The target was a DUF1127 domain-containing protein from Paracoccaceae.

Target sequence: MSKQIALTAPMAHEPALLRTLVDRFSARRARNKVYRETLAELRALSDRDLRDLGMSRASIHSVAWEAAAGAR

Starting antibody Fv, numbered sequentially along each chain: VH: QVQLQQSDAELVKPGASVKISCKASGYSVTILLMHWVKQKPEQGLEWIGYIHPNTGSTKYNEKFKGKATLTADKSSSTAYMQLNSLTSEDSAVYFCKMPNSGYWGQGTTLTVSS VL: DIVMTQSQKFMSTSLGNRVSVTCKASQNVGNKVAWFQQKPGQSPKTLIYSASSRFSGVPDRFTGSGSGTDFTLTINNVQSEDLAEYFCQQHNNYPLTFGGGTKLEIK

All structures and binding effects described here, however plausible, were computed rather than measured.

If light-chain H91L was applied to the starting design, binding was predicted to go down. His91, in CDR-L3, had rested against target Glu66, and the leucine variant could not be placed reliably on the target. Leucine cannot donate a hydrogen bond as histidine can, which probably made it a poorer neighbor for a carboxylate.

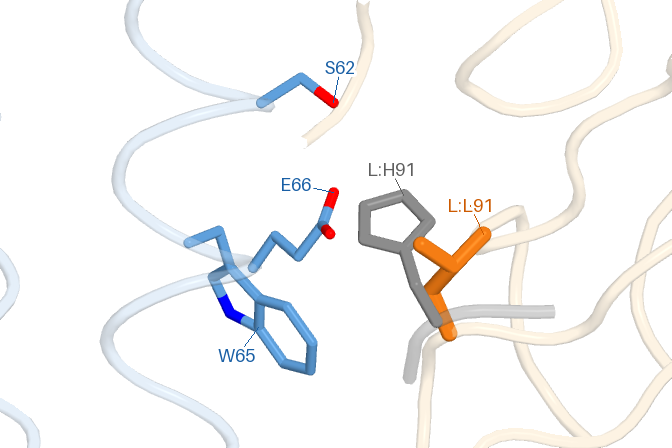
Light-chain H91L near target Ser62, Trp65 and Glu66, with the old side chain in gray, the new one in orange and target residues in blue. In every panel, a dashed line is a polar contact in that particular model; the description keeps to bonds found in a majority of the models.

When heavy-chain L33F was introduced, predicted binding declined. Leu33, in CDR-H1, had lain against Ala67 in a target helix. The model of the variant complex was uncertain, but a rigid aromatic ring may have fitted poorly where a smaller aliphatic side chain had sat.

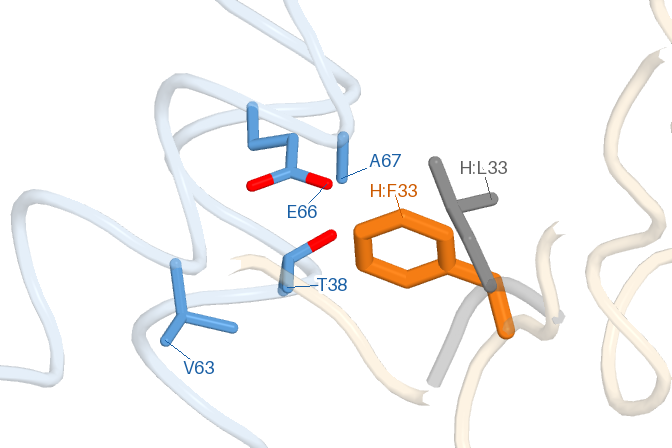
Heavy-chain L33F near target Thr38, Val63, Glu66 and Ala67.

If light-chain Y94D was made, the binder was expected to bind much worse. Tyr94, in CDR-L3, had hydrogen-bonded to the backbone of target Glu66 while covering Ala69 and Gly70. No dependable binding arrangement emerged with aspartate, which lacks the reach and flat surface of tyrosine and would bring negative charge toward Glu66.

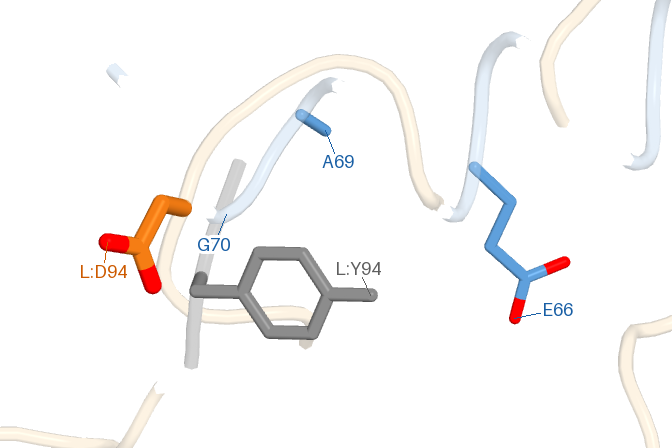
Light-chain Y94D near target Glu66, Ala69 and Gly70.

The heavy-chain G102N variant was predicted to reduce affinity. Gly102, in CDR-H3, had only grazed target Leu53 and Gly54, and the variant's position on the target was unresolved. So faint a contact did not explain the loss, although the loop may have needed the small size or backbone freedom of glycine.

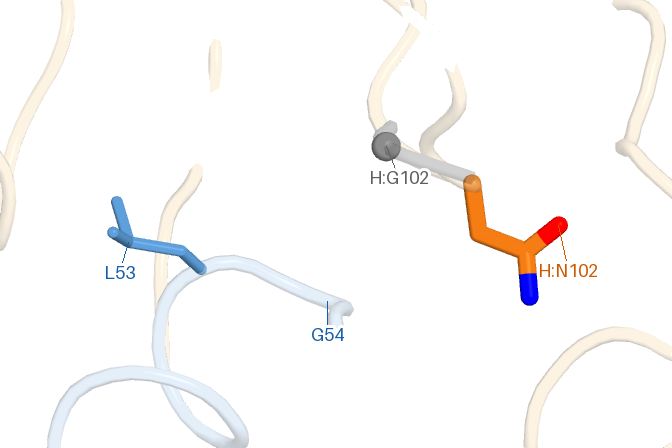
Heavy-chain G102N near target Leu53 and Gly54.

With light-chain N92G applied, modelled binding went down. Asn92, in CDR-L3, had made marginal contact with target Trp65 and Ala69, and the glycine variant gave no trustworthy complex. The contacts offered little explanation, though glycine could have loosened the loop carrying His91 and Tyr94.

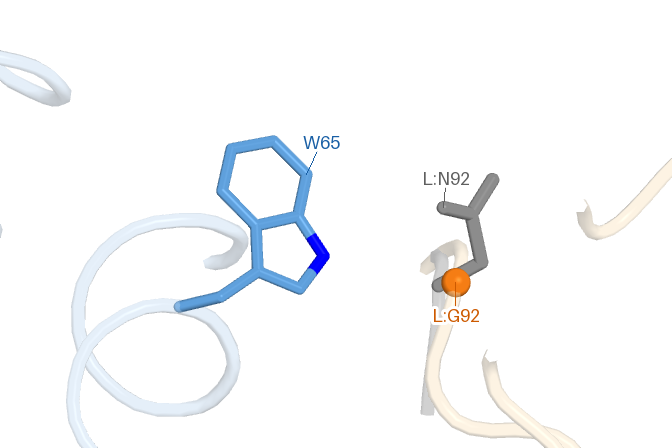
Light-chain N92G near target Trp65.

When light-chain Y94R was introduced, computed binding declined. Where tyrosine had bonded to the backbone of target Glu66 and covered Ala69 and Gly70, no contacts could be assigned reliably to arginine. Its length and hydrogen-bond donors apparently did not make up for the missing aromatic ring.

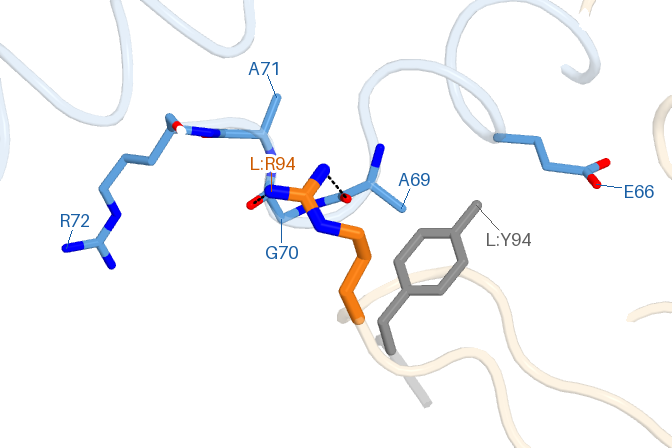
Light-chain Y94R near target Glu66, Ala69, Gly70, Ala71 and Arg72.

If heavy-chain Y103L + light-chain F55A were made, the binder was predicted to bind better, and this became the working design. Tyr103, in CDR-H3, had lain against target Leu53 and Gly54. Leucine kept the Leu53 contact and added a hydrogen bond between the two backbones. In CDR-L2, Phe55 had touched target Gly54, whereas alanine made no lasting contact.

Nearby, heavy-chain Leu32 traded target Leu53 and Met55 for Leu42, heavy-chain Pro99 gained contact with Glu66, and heavy-chain Val2 lost its backbone bond to Asp52. Removing two bulky rings may have let this part of the target settle differently against CDR-H3, but neither edit was tested alone.

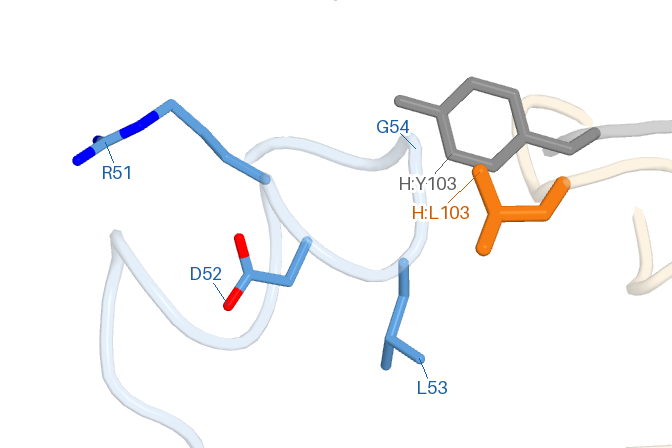
Heavy-chain Y103L near target Arg51, Asp52, Leu53 and Gly54.

The heavy-chain N100P + S101A variant of the working design was predicted to reduce affinity sharply. In CDR-H3, Asn100 had hydrogen-bonded to target Ser62, touched Val63 and made a backbone hydrogen bond to Glu66, while Ser101 had bonded to Ser59. The variant could not be positioned with confidence. Both edits removed polar side chains, and proline also lacks the backbone NH that could donate to Glu66, but their separate effects were unknown.

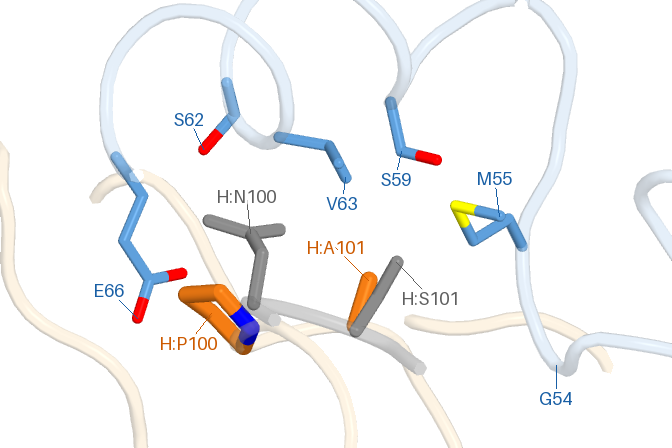
Heavy-chain N100P + S101A near target Gly54, Met55, Ser59, Ser62, Val63 and Glu66.

If light-chain Y49Q was applied, binding was expected to go down. The framework residue Tyr49 had hydrogen-bonded to the backbone of target Ala58 and spread across Ala58, Ser59 and Ser62. Glutamine touched only Ser59. Light-chain His91 gained a hydrogen bond to Glu66, but heavy-chain Leu32 and Asn100 lost packing against Leu42 and Ser62, respectively. A broad ring seemed better suited to this helical patch of small residues.

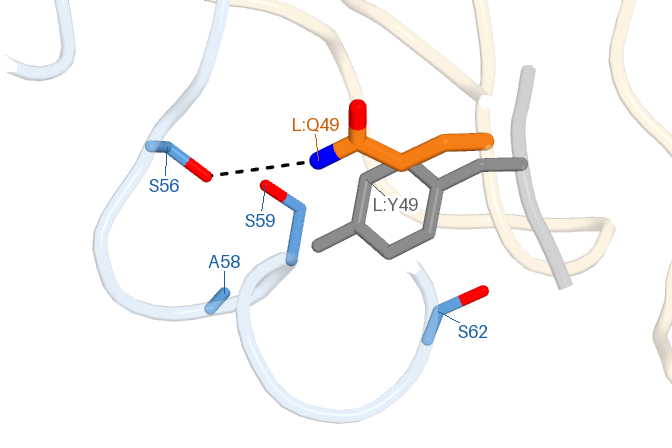
Light-chain Y49Q near target Ser56, Ala58, Ser59 and Ser62.

When heavy-chain Y27R was introduced, predicted binding held about steady, and the edit was not kept. Tyr27, in CDR-H1, had merely brushed target Asp49. Arginine formed salt bridges with Asp49 and Asp52 but also lay against the like-charged Arg48. Heavy-chain Leu32 took over contact with Glu41 from Ile31, and heavy-chain Val2 lost Leu53. Repulsion and the cost of shedding water may have cancelled the benefit of the salt bridges.

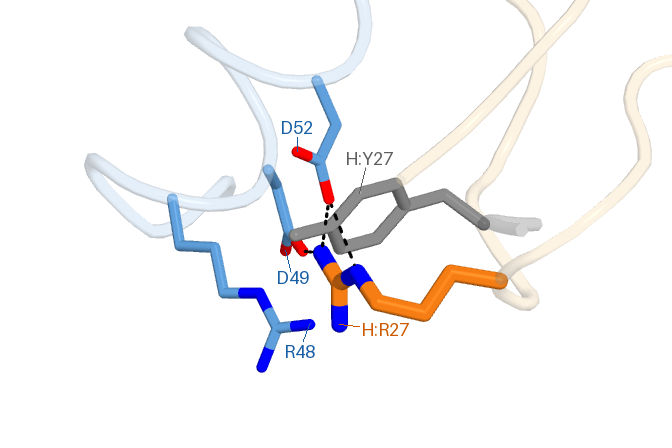
Heavy-chain Y27R near target Arg48, Asp49 and Asp52, with the old binder laid onto the new pose.

If light-chain H91D was made, the binder was predicted to bind far worse. Histidine had again been resting against target Glu66, and the aspartate variant yielded no reliable complex. Two adjacent carboxylates would be expected to repel. Together with the leucine result, this suggested that Glu66 favored a polar neighbor without negative charge.

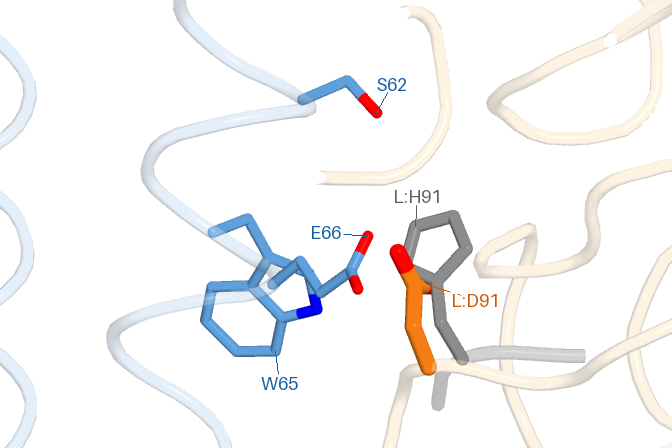
Light-chain H91D near target Ser62, Trp65 and Glu66.

The heavy-chain L32E + light-chain Y94A variant was computed to reduce affinity greatly. Leu32, in CDR-H1, had made a hydrophobic contact with target Leu42, and Tyr94 had engaged Glu66, Ala69 and Gly70. How the variant sat on the target was uncertain. One edit put a charge at a nonpolar contact and the other removed a ring and its hydroxyl, so either or both could have been responsible.

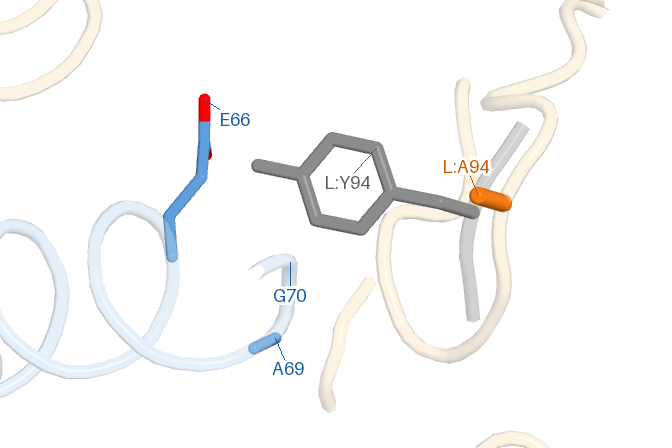
Light-chain Y94A near target Glu66, Ala69 and Gly70, with the variant laid onto the earlier design's pose.

With heavy-chain L33M applied, predicted binding went up, and the edit joined the working design. Methionine lay against target Ala67 as leucine had, and the gains appeared around it. Heavy-chain His52 now touched Ala67 and hydrogen-bonded to its backbone, and light-chain His91 formed a hydrogen bond to Glu66. A flexible, unbranched side chain may have let these neighbors approach the helix in a way that leucine and phenylalanine did not.

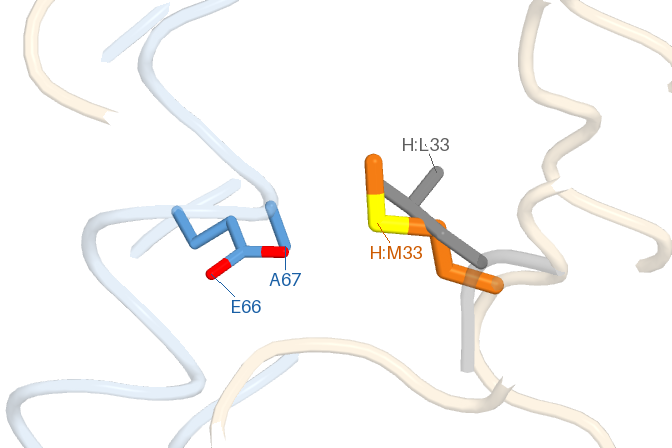
Heavy-chain L33M near target Glu66 and Ala67.

When heavy-chain H52A was introduced, modelled binding declined steeply. His52, in CDR-H2, had supplied both packing and a hydrogen bond at target Ala67, whereas alanine made no persistent contact. No other contact changes were seen, which suggested that the histidine's hold on this part of the helix mattered in itself.

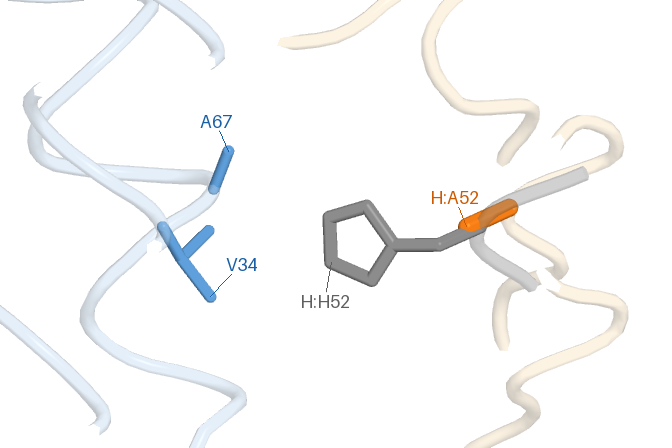
Heavy-chain H52A near target Val34 and Ala67.

If heavy-chain S101P was made, the binder was expected to bind better, and the edit was carried forward. Ser101 had hydrogen-bonded to target Ser59 and the backbone of Gly54. Proline gave up both bonds and nestled against Met55 and Ser59, while heavy-chain Asn100 lost its contacts with Ser62 and Val63. Nonpolar contact with Met55, perhaps helped by a stiffer CDR-H3, apparently outweighed these losses. The serine's bonds were thus dispensable, which cast suspicion on N100P in the earlier pair without isolating it.

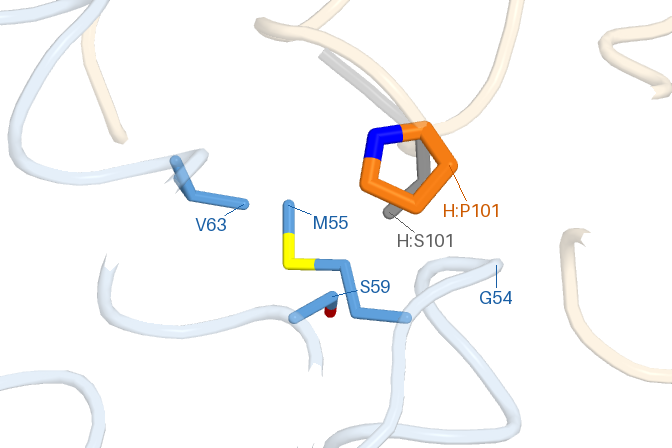
Heavy-chain S101P near target Gly54, Met55, Ser59 and Val63.

The heavy-chain K59H variant was predicted to reduce affinity. Lys59, in CDR-H2, had both lain along target Gly70 and hydrogen-bonded to its backbone. Histidine preserved the bond but not the packing. The long, flexible lysine probably followed this loop more closely, and its positive charge may have suited the carbonyls exposed just past the helix.

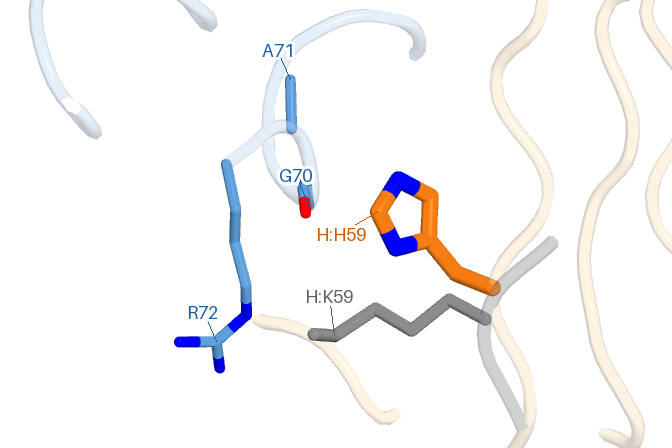
Heavy-chain K59H near target Gly70, Ala71 and Arg72.

If light-chain Y94R was applied again, now to the updated working design, predicted binding went down markedly. Arginine abandoned the tyrosine's contacts with target Glu66 and Ala69, instead touching Gly70, Ala71 and Arg72 and bonding to their backbones. In the heavy chain, His35 gained packing and Lys97 a salt bridge with Glu66, while His52 left Ala67 to bond with Thr38. Light-chain His91 lost its bond to Glu66. New contacts with the target's probably mobile tail seemed a poor exchange for those lost on the helix.

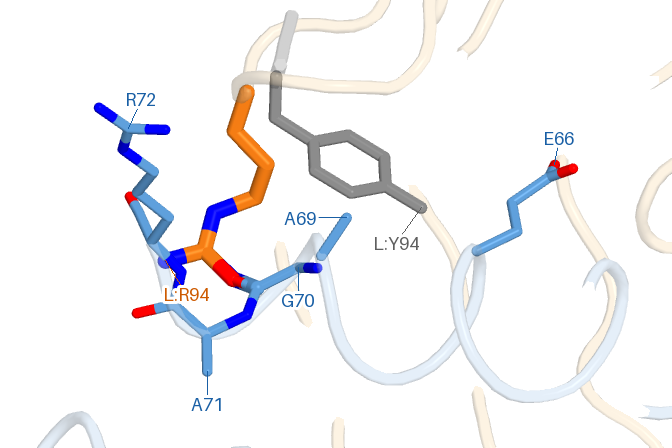
Light-chain Y94R near target Glu66, Ala69, Gly70, Ala71 and Arg72.

When light-chain Y94F was introduced, computed binding declined. Phenylalanine still covered target Ala69 and Gly70 but, lacking the hydroxyl, made no bond to the Glu66 backbone. In the heavy chain, His52 again left Ala67, this time bonding to Glu41, while Met33 gained contact with Thr38 and Asn54 with Glu41. The ring alone was apparently insufficient, and the hydroxyl may have helped hold the helix in register.

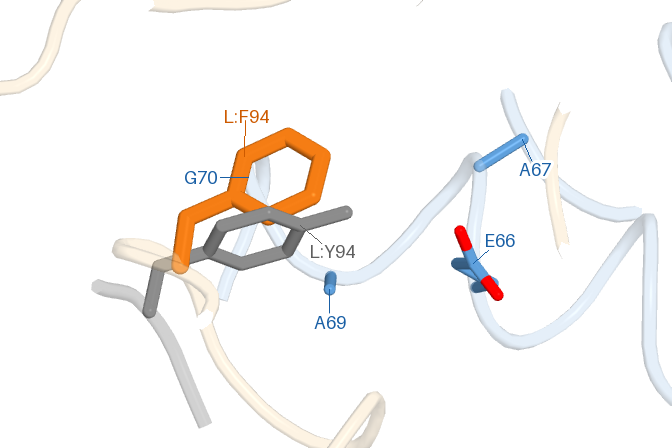
Light-chain Y94F near target Glu66, Ala67, Ala69 and Gly70.

The best design combined heavy-chain L33M + S101P + Y103L with light-chain F55A. It was predicted to bind far better than the starting design, and its interface was modelled with confidence.

Final sequence: VH: QVQLQQSDAELVKPGASVKISCKASGYSVTILMMHWVKQKPEQGLEWIGYIHPNTGSTKYNEKFKGKATLTADKSSSTAYMQLNSLTSEDSAVYFCKMPNPGLWGQGTTLTVSS VL: DIVMTQSQKFMSTSLGNRVSVTCKASQNVGNKVAWFQQKPGQSPKTLIYSASSRASGVPDRFTGSGSGTDFTLTINNVQSEDLAEYFCQQHNNYPLTFGGGTKLEIK

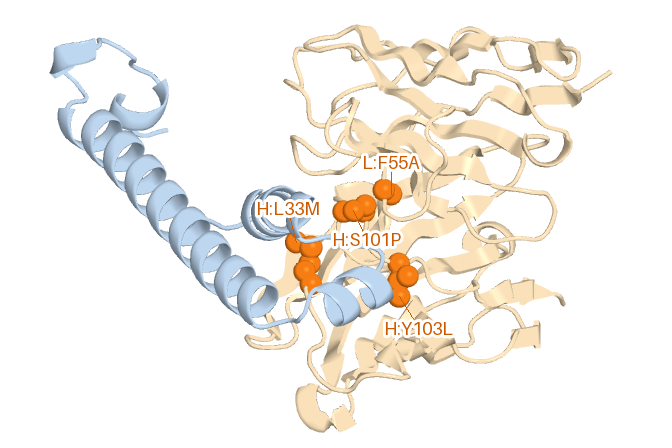
The whole final complex, with the target in pale blue, the binder in pale orange and the side chains that differ from the start as orange spheres.

Overall, the predictions favored a binder centered on target Glu66 and the end of its helix. Glu66 took hydrogen bonds from heavy-chain His35 and Asn100 and light-chain His91, and its backbone from light-chain Tyr94, where both ring and hydroxyl appeared necessary. Ala67 was best served by a flexible methionine at heavy-chain position 33 beside His52, and Gly70 by the long side chain of heavy-chain Lys59. The small residues around target Ser59 and Ser62 favored the broad ring of light-chain Tyr49.

Target Leu53 and Met55 favored compact nonpolar partners, namely heavy-chain Pro101 and Leu103, the latter tested only together with light-chain Ala55. Heavy-chain Leu32 supplied a further hydrophobic contact at Leu42.

The predictions disfavored acidic or purely nonpolar replacements for light-chain His91, every tested replacement for light-chain Tyr94, phenylalanine at heavy-chain position 33 and truncation of heavy-chain His52. They also favored retaining heavy-chain Gly102 and light-chain Asn92 despite their faint contacts. Added salt bridges beside target Arg48, or added hydrogen bonds to the target's tail, brought no predicted gain.